A tyrosine on one of the target's helices marks this site, with three side chains of the starting nanobody gathered against it. The target is a histidine-containing phosphotransfer protein from rosids. All structures and binding effects described here are computed, and none has been measured.

Target sequence: MPGINLAQQLKHYVQSMHDQGILDHNYDHLRSLQQADNPHLVNDVLSIFFSDAPDYIARITGLISSEDVDYVKLKNVVHQLKGCGSVIGGQRMTLACYQFQTACDERDKERCLDMLERVKREFNTLEECFNNITQMERDIDQIETRRRRSARRRT

Starting nanobody: QVQLVQSGGGLVQAGGSLRLSCAASVRIDSDLDMGWYRQAPGKQRELVADILGGGSTNYADSGKGRFTISRDNAKNTVYLQMNRLKPEDTAVYYCHAFERGSGSSDAWGQGTQVTVSS

Folding the sequences together gives this model.
Amino acid sequence: MPGINLAQQLKHYVQSMHDQGILDHNYDHLRSLQQADNPHLVNDVLSIFFSDAPDYIARITGLISSEDVDYVKLKNVVHQLKGCGSVIGGQRMTLACYQFQTACDERDKERCLDMLERVKREFNTLEECFNNITQMERDIDQIETRRRRSARRRT
Amino acid sequence: QVQLVQSGGGLVQAGGSLRLSCAASVRIDSDLDMGWYRQAPGKQRELVADILGGGSTNYADSGKGRFTISRDNAKNTVYLQMNRLKPEDTAVYYCHAFERGSGSSDAWGQGTQVTVSS
Repeated sequence: MPGINLAQQLKHYVQSMHDQGILDHNYDHLRSLQQADNPHLVNDVLSIFFSDAPDYIARITGLISSEDVDYVKLKNVVHQLKGCGSVIGGQRMTLACYQFQTACDERDKERCLDMLERVKREFNTLEECFNNITQMERDIDQIETRRRRSARRRT
Repeated sequence: QVQLVQSGGGLVQAGGSLRLSCAASVRIDSDLDMGWYRQAPGKQRELVADILGGGSTNYADSGKGRFTISRDNAKNTVYLQMNRLKPEDTAVYYCHAFERGSGSSDAWGQGTQVTVSS
């Protein structure tokens, strides 16, 4: 029961993330590209995202802090962050980036600050989401490893 | 500068479908993001959907599950398939392109009216 239950829990958790809009179909597409010859693809792409996104957020923070905000440059950096989030299926963060770009077009500094805080929150939500998924996957793998060892000893 | 040629649009009954097309003047590659925004009277222009150079697709909540964005790189064209249209989808639809990493600004199509009658 535990191994079957844990696989069902992971599926339910991922579906819950979809239902809340935390993950979208781009995550499912990324997973579909992972095969036996590239078994770490998803984790490798996630690692790049969680390495790169803080640097984009720091650059955005610096641009907004300037007394004379360069909204064109700010919009361009937000666009790069949007692209990174889209690859991994981070829907809420990606949608926040679109609203951020609108605030840049309107040259609305206070709205840009609000959107930056929302982007930071959605980044943290994604980090927790993928930490949970990764942990469940490890637990499932440990159960499968134990079952294979048991099956070999019986023969 | 990227130039965008839109086609499609028009009047349709609620529950109907339309397909919008947008051709770019440059080759669609990994650095060119293309998509659709819309603007209804008295409202701000809002995202409908886009497809990024790398193939990721993004959808606003209002059209999620009903709209599909796709591209044909051989024709330098992006399509928006809109199904189960509602009167609330009535707006001017604008094609949009952004060339990443070039420093280029946004490009916009002229817009096309979509009217969904009840």

Numbering runs sequentially along each chain and follows no antibody scheme. Replacements are always in the binder, and each variant is compared with the running best, initially the starting nanobody.

## S56L and F98W

What follows from enlarging two side chains, with S56L in CDR2 and F98W in CDR3?

The variant is predicted to bind far more weakly. S56 originally rests against target S86, and F98 against target N76 and H79. No reliable pose emerges afterward, and neither replacement can be blamed separately.

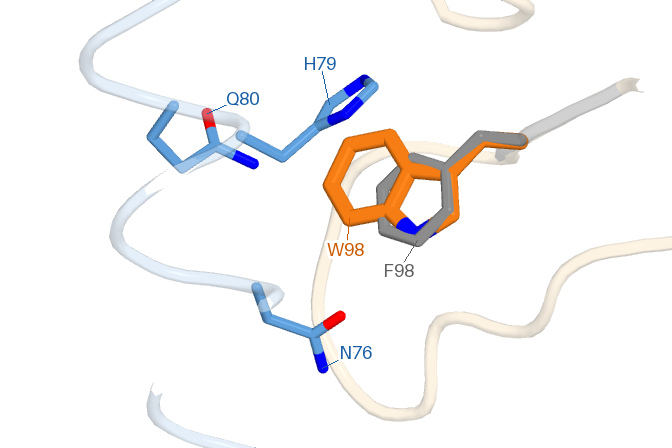
F98W is overlaid on the earlier pose, with the old side chain gray, the new one orange, and target N76, H79 and Q80 blue. The close-ups each come from a single predicted structure, whose polar contacts are dashed; the text follows the consensus of the predictions, so the two can differ.

## N58I and F98W

How does F98W fare alongside N58I in CDR2?

This pair is predicted to destabilize the complex greatly. N58 hydrogen-bonds to target S86 and to Y98, the site's tyrosine, while also lying against its ring. An isoleucine side chain cannot make those bonds, which may help explain why the variant has no dependable placement.

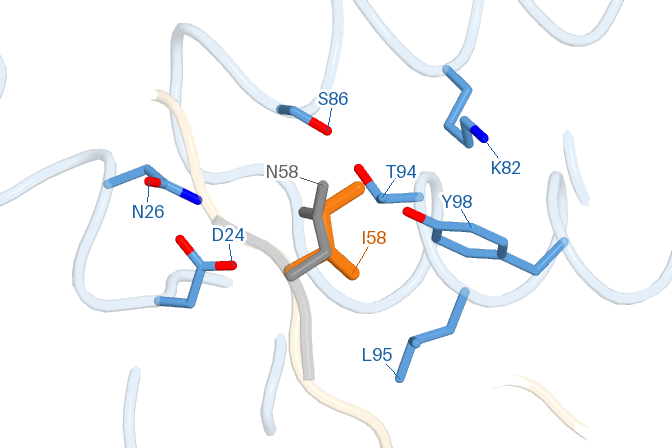
N58I is overlaid on the earlier pose near target S86, T94 and Y98.

## N58I

What does N58I do alone?

It is predicted to be very harmful, leaving the pose uncertain. In this background, added hydrophobic surface apparently does not repay the loss of asparagine's hydrogen bonds.

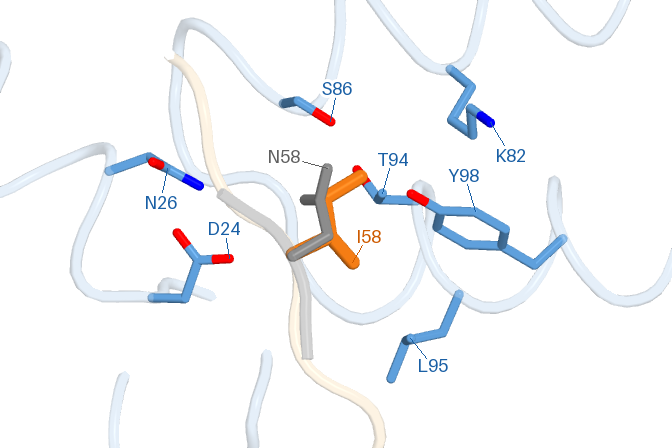
N58I appears on the earlier pose beside target S86, L95 and Y98.

## F98W and D106E

What happens when CDR3 takes both F98W and D106E?

Binding is predicted to diminish, and the nanobody adopts a different pose. Binder position 98 leaves target N76 and H79 for R121, while the salt bridge from position 106 moves from target K75 to R92. The comparison therefore involves two different interfaces.

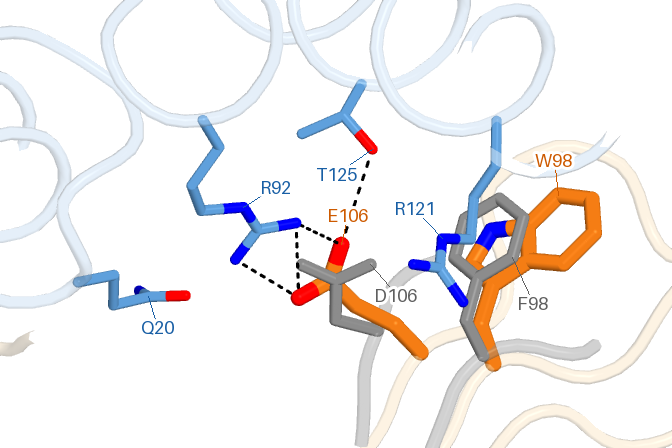
F98W and D106E appear near target R92 and R121, with the old binder overlaid on the new pose.

## N58I and S104P

Suppose N58I comes with S104P in CDR3: what results?

Much weaker binding is predicted, with no trustworthy pose. S104 has no lasting target contact to lose. Proline could restrict the loop, but N58I alone already produces this kind of result.

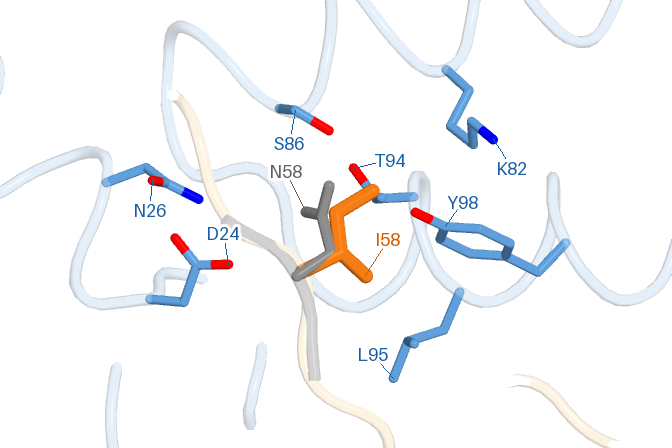
N58I is placed on the earlier pose among target K82, S86 and Y98.

## D33T and F98V

What is the effect of D33T in CDR1 together with F98V?

They are predicted to diminish binding sharply. Both original residues meet target H79, D33 through a hydrogen bond and F98 through its ring. Removing the carboxylate and the ring may leave that histidine poorly held, though the new contacts are uncertain.

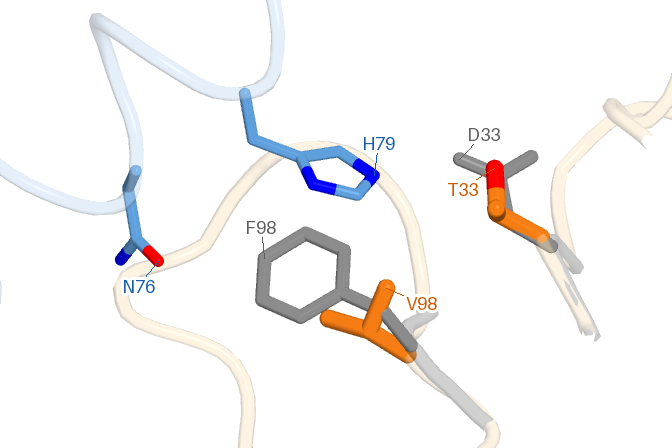
D33T and F98V are overlaid on the earlier pose beside target N76 and H79.

## N58F and F98Y

How do the aromatic replacements N58F and F98Y behave?

The combination is predicted to be strongly harmful and yields no clear pose. Phenylalanine cannot reproduce the hydrogen bonds to target S86 and Y98, while tyrosine adds a hydroxyl to the ring that meets target H79. Their separate effects are unknown.

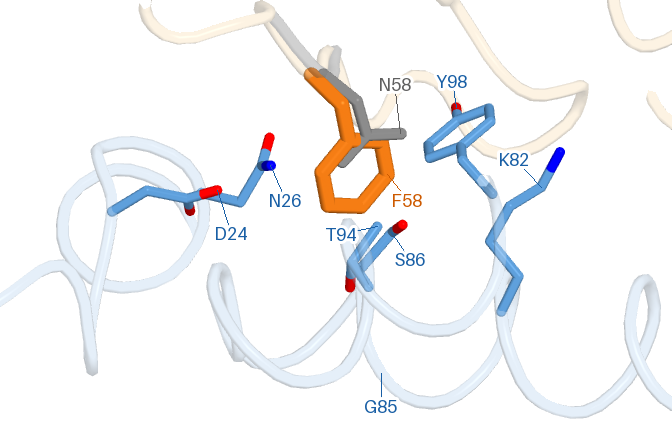
N58F sits on the earlier pose near target G85, S86 and Y98.

## L32F and N58D

What comes of pairing L32F in CDR1 with N58D?

The complex is predicted to be greatly destabilized, and its geometry is unresolved. Aspartate keeps asparagine's shape but swaps a hydrogen-bond donor for a charge, which may suit target S86 and Y98 poorly. L32 makes no consistent contact, though enlarging it could disturb its loop.

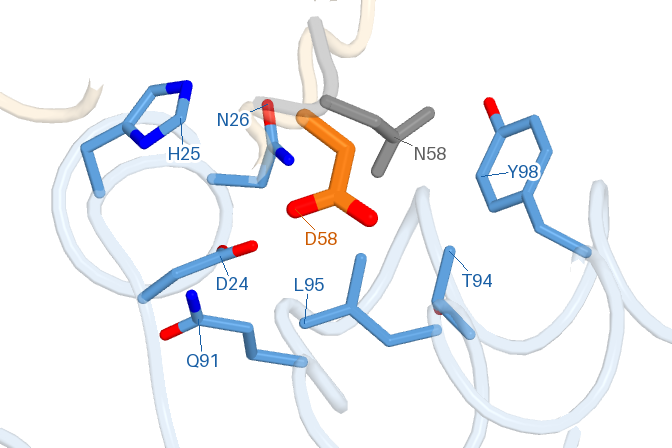
N58D is shown on the earlier pose with target D24, T94 and Y98.

## S56T and N58G

How does CDR2 respond to S56T and N58G?

This variant is predicted to bind much more weakly and cannot be placed reliably. Glycine removes the whole side chain that meets target Y98 and may loosen the loop. Threonine adds a branch beside target S86, with unknown effect.

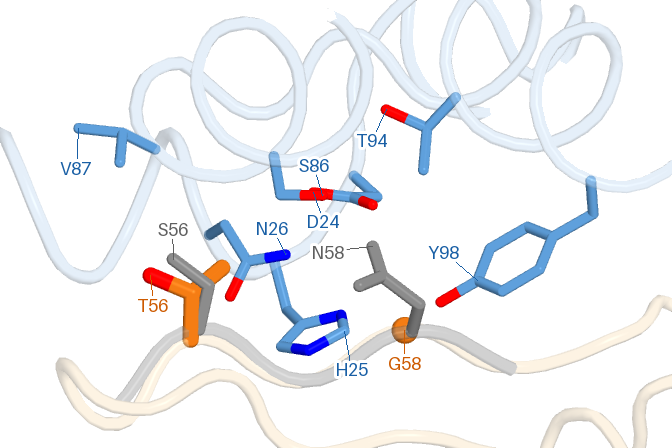
S56T and N58G are overlaid on the earlier pose near target S86, V87 and Y98.

## D50M and F98Y

Where does D50M in CDR2 lead when combined with F98Y?

The pair is predicted to be harmless but brings no gain, so the starting nanobody remains the running best. D50 originally forms a salt bridge with target K82 and a hydrogen bond with target Y98. In a different pose, M50 lies against target Q99 and T102, and the new tyrosine against target Q99, M115 and R118. The tie therefore says little about what the original interface tolerates.

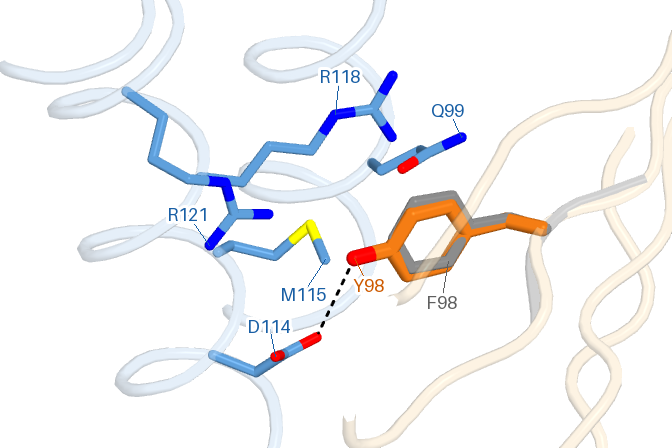
F98Y appears near target Q99, M115 and R118, with the old binder overlaid on the new pose.

## S56L and N58I

What happens when S56L and N58I share CDR2?

The variant is predicted to bind far more tightly and becomes the running best. Where serine meets only target S86, L56 reaches N26, S86 and V87. I58 gives up asparagine's hydrogen bonds and nestles against target T94 and Y98. The backbone of binder Y59 gains a hydrogen bond to target Q91, while framework Q44 and K64 lose theirs to target E106 and Q91.

Since N58I alone is predicted to be very harmful, its effect depends on position 56. The two aliphatic side chains plausibly form a joint hydrophobic patch large enough to repay the lost polar contacts.

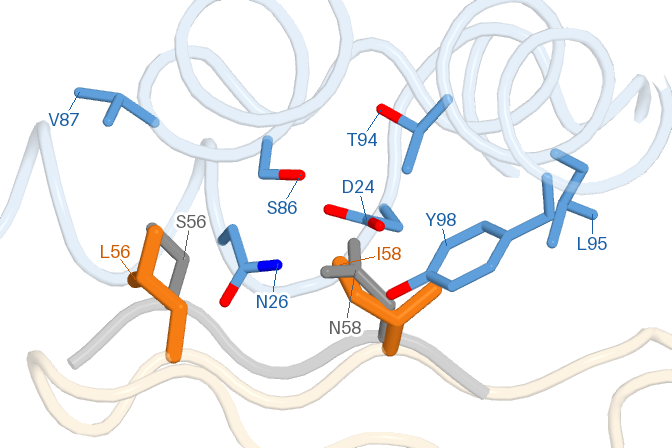
S56L and N58I are shown with target N26, S86, V87, T94 and Y98.

## Y59P and F98L

With L56 and I58 carried forward, what do Y59P in CDR2 and F98L do?

They are predicted to destabilize the complex severely, leaving no credible pose. Y59 leans on target H25 and bonds to Q91 through its backbone, which proline could distort. Leucine also removes the aromatic face now lying against target K75 and H79, so either replacement may contribute.

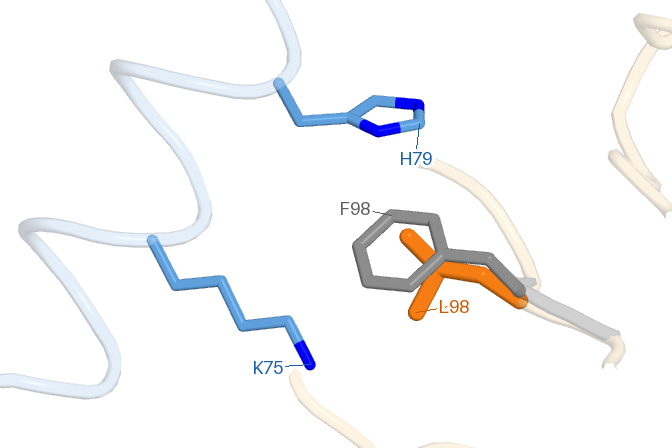
F98L is overlaid on the earlier pose beside target K75 and H79.

## Y59T

How much difference does Y59T make?

Predicted binding is essentially unchanged, and the running best keeps Y59. Threonine loses the contact with target H25 but retains the backbone bond to Q91, suggesting that the ring is dispensable.

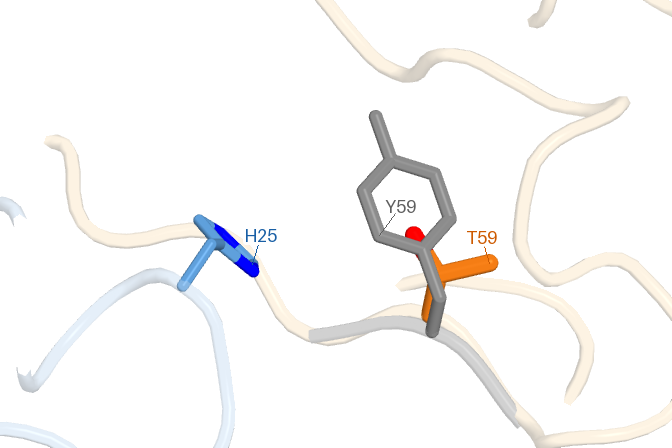
Y59T is shown beside target H25.

## D33Y and L56E

What is expected from D33Y with L56E?

A steep fall in binding is predicted, with no settled pose. Glutamate puts a charge where leucine covers target N26, S86 and V87, and burying a charge is usually costly. Tyrosine replaces the small acid bonded to target H79, another possible cause.

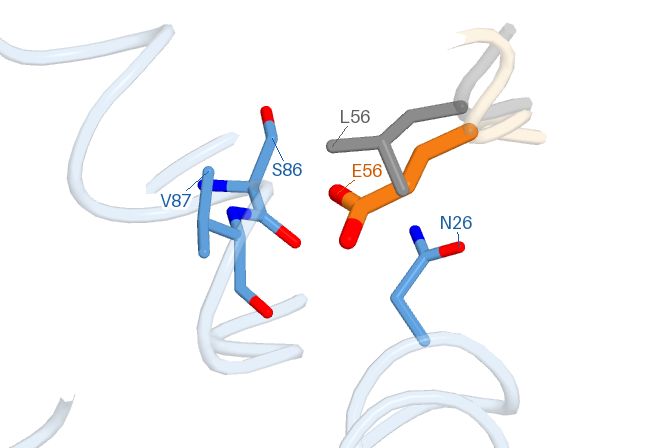
L56E is placed on the earlier pose near target N26, S86 and V87.

## I58Y and S104Y

How do two tyrosines, I58Y and S104Y, affect the complex?

Together they are predicted to be very harmful. I58 fits against target T94 and Y98, where a large ring may be crowded, and S104 here hydrogen-bonds to target N76. Without a dependable new pose, the cause remains open.

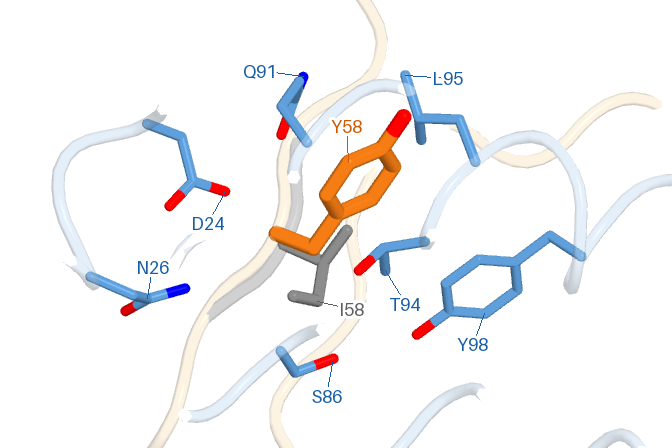
I58Y is overlaid on the earlier pose among target Q91, T94 and Y98.

## F98W and D106E with L56 and I58

What do F98W and D106E do in the current background?

They are predicted to boost binding, and both join the running best. W98 keeps phenylalanine's contacts with target K75 and H79 and adds N76. Binder E106, like the aspartate before it, forms a salt bridge with target K75 near the like-charged D105. Framework Q44 gains hydrogen bonds to target E106 and R111.

The same pair shifts the pose of the starting nanobody. Perhaps the revised CDR2 now anchors the binder so that the larger side chains can add contact in place.

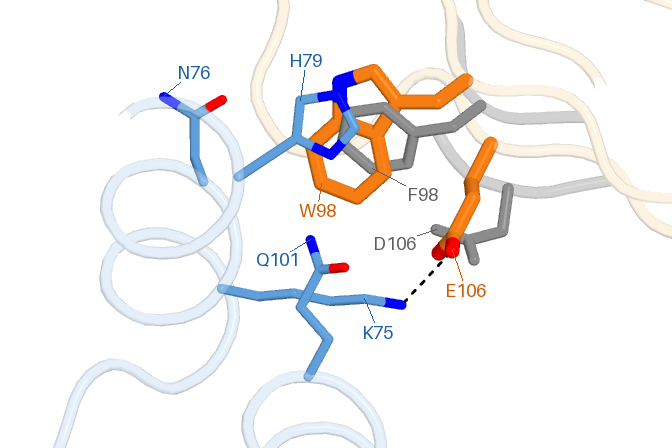
F98W and D106E are shown with target K75, N76, H79 and Q101.

## S104Y

What does S104Y contribute by itself?

It is predicted to stabilize the complex and is carried forward. In this background serine only grazes target V72, whereas tyrosine lies against V72 and N76. Its ring probably covers surface that the short side chain leaves exposed.

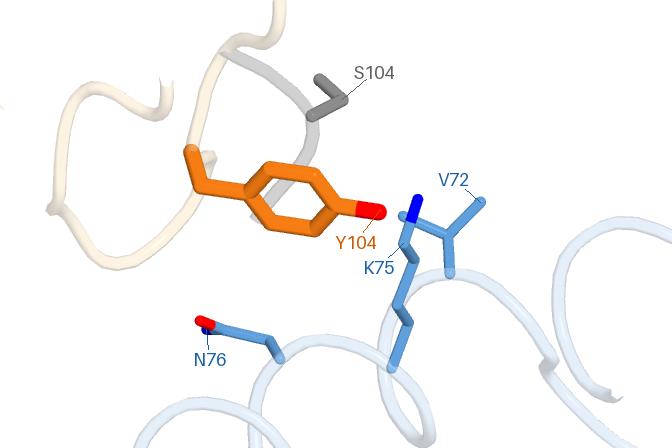
S104Y appears beside target V72, K75 and N76.

## E106D

What happens when E106D shortens the binder's acid again?

The variant is predicted to bind more weakly, so glutamate stays. Both acids pair with target K75 and sit near target D105, so the contacts do not explain the difference. Glutamate's extra reach may allow better geometry.

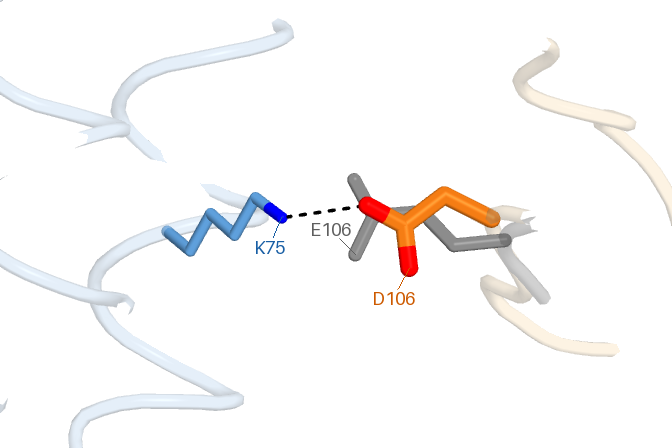
E106D is shown beside target K75.

## What this target wants

The best design overall carries S56L, N58I, F98W, S104Y and D106E. It is predicted to bind far more tightly than the start, through a confidently modelled interface.

Final nanobody: QVQLVQSGGGLVQAGGSLRLSCAASVRIDSDLDMGWYRQAPGKQRELVADILGGGLTIYADSGKGRFTISRDNAKNTVYLQMNRLKPEDTAVYYCHAWERGSGYSEAWGQGTQVTVSS

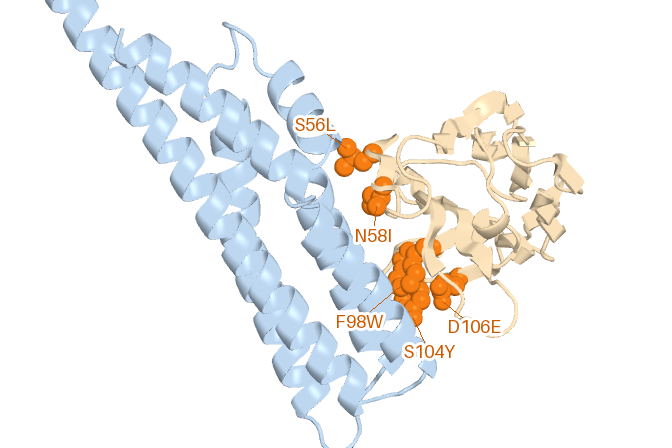
The final complex shows the target in pale blue and the binder in pale orange, with side chains that differ from the start as orange spheres.

The predictions favor an aliphatic pair in CDR2, with L56 against target N26, S86 and V87, and I58 against target S86, T94 and Y98. With that pair present, they favor large aromatics in CDR3: Y104 over target V72 and N76, and W98 over target K75, N76 and H79, although tryptophan's own contribution is never isolated. At binder position 106, they prefer glutamate to aspartate as the partner for target K75.

Several retained contacts complete the modelled interface: binder D33 bonds to target H79, binder L47 and D50 meet target Y98, and binder T57 bonds to target H25 and N26. Position 59 seems to need its backbone bond more than its ring.

The predictions argue against changing N58 without L56. They also caution against charge at 56, aromatics at 58, proline at 59, smaller aliphatics at 98 and replacing D33, though each of these appears only alongside another replacement.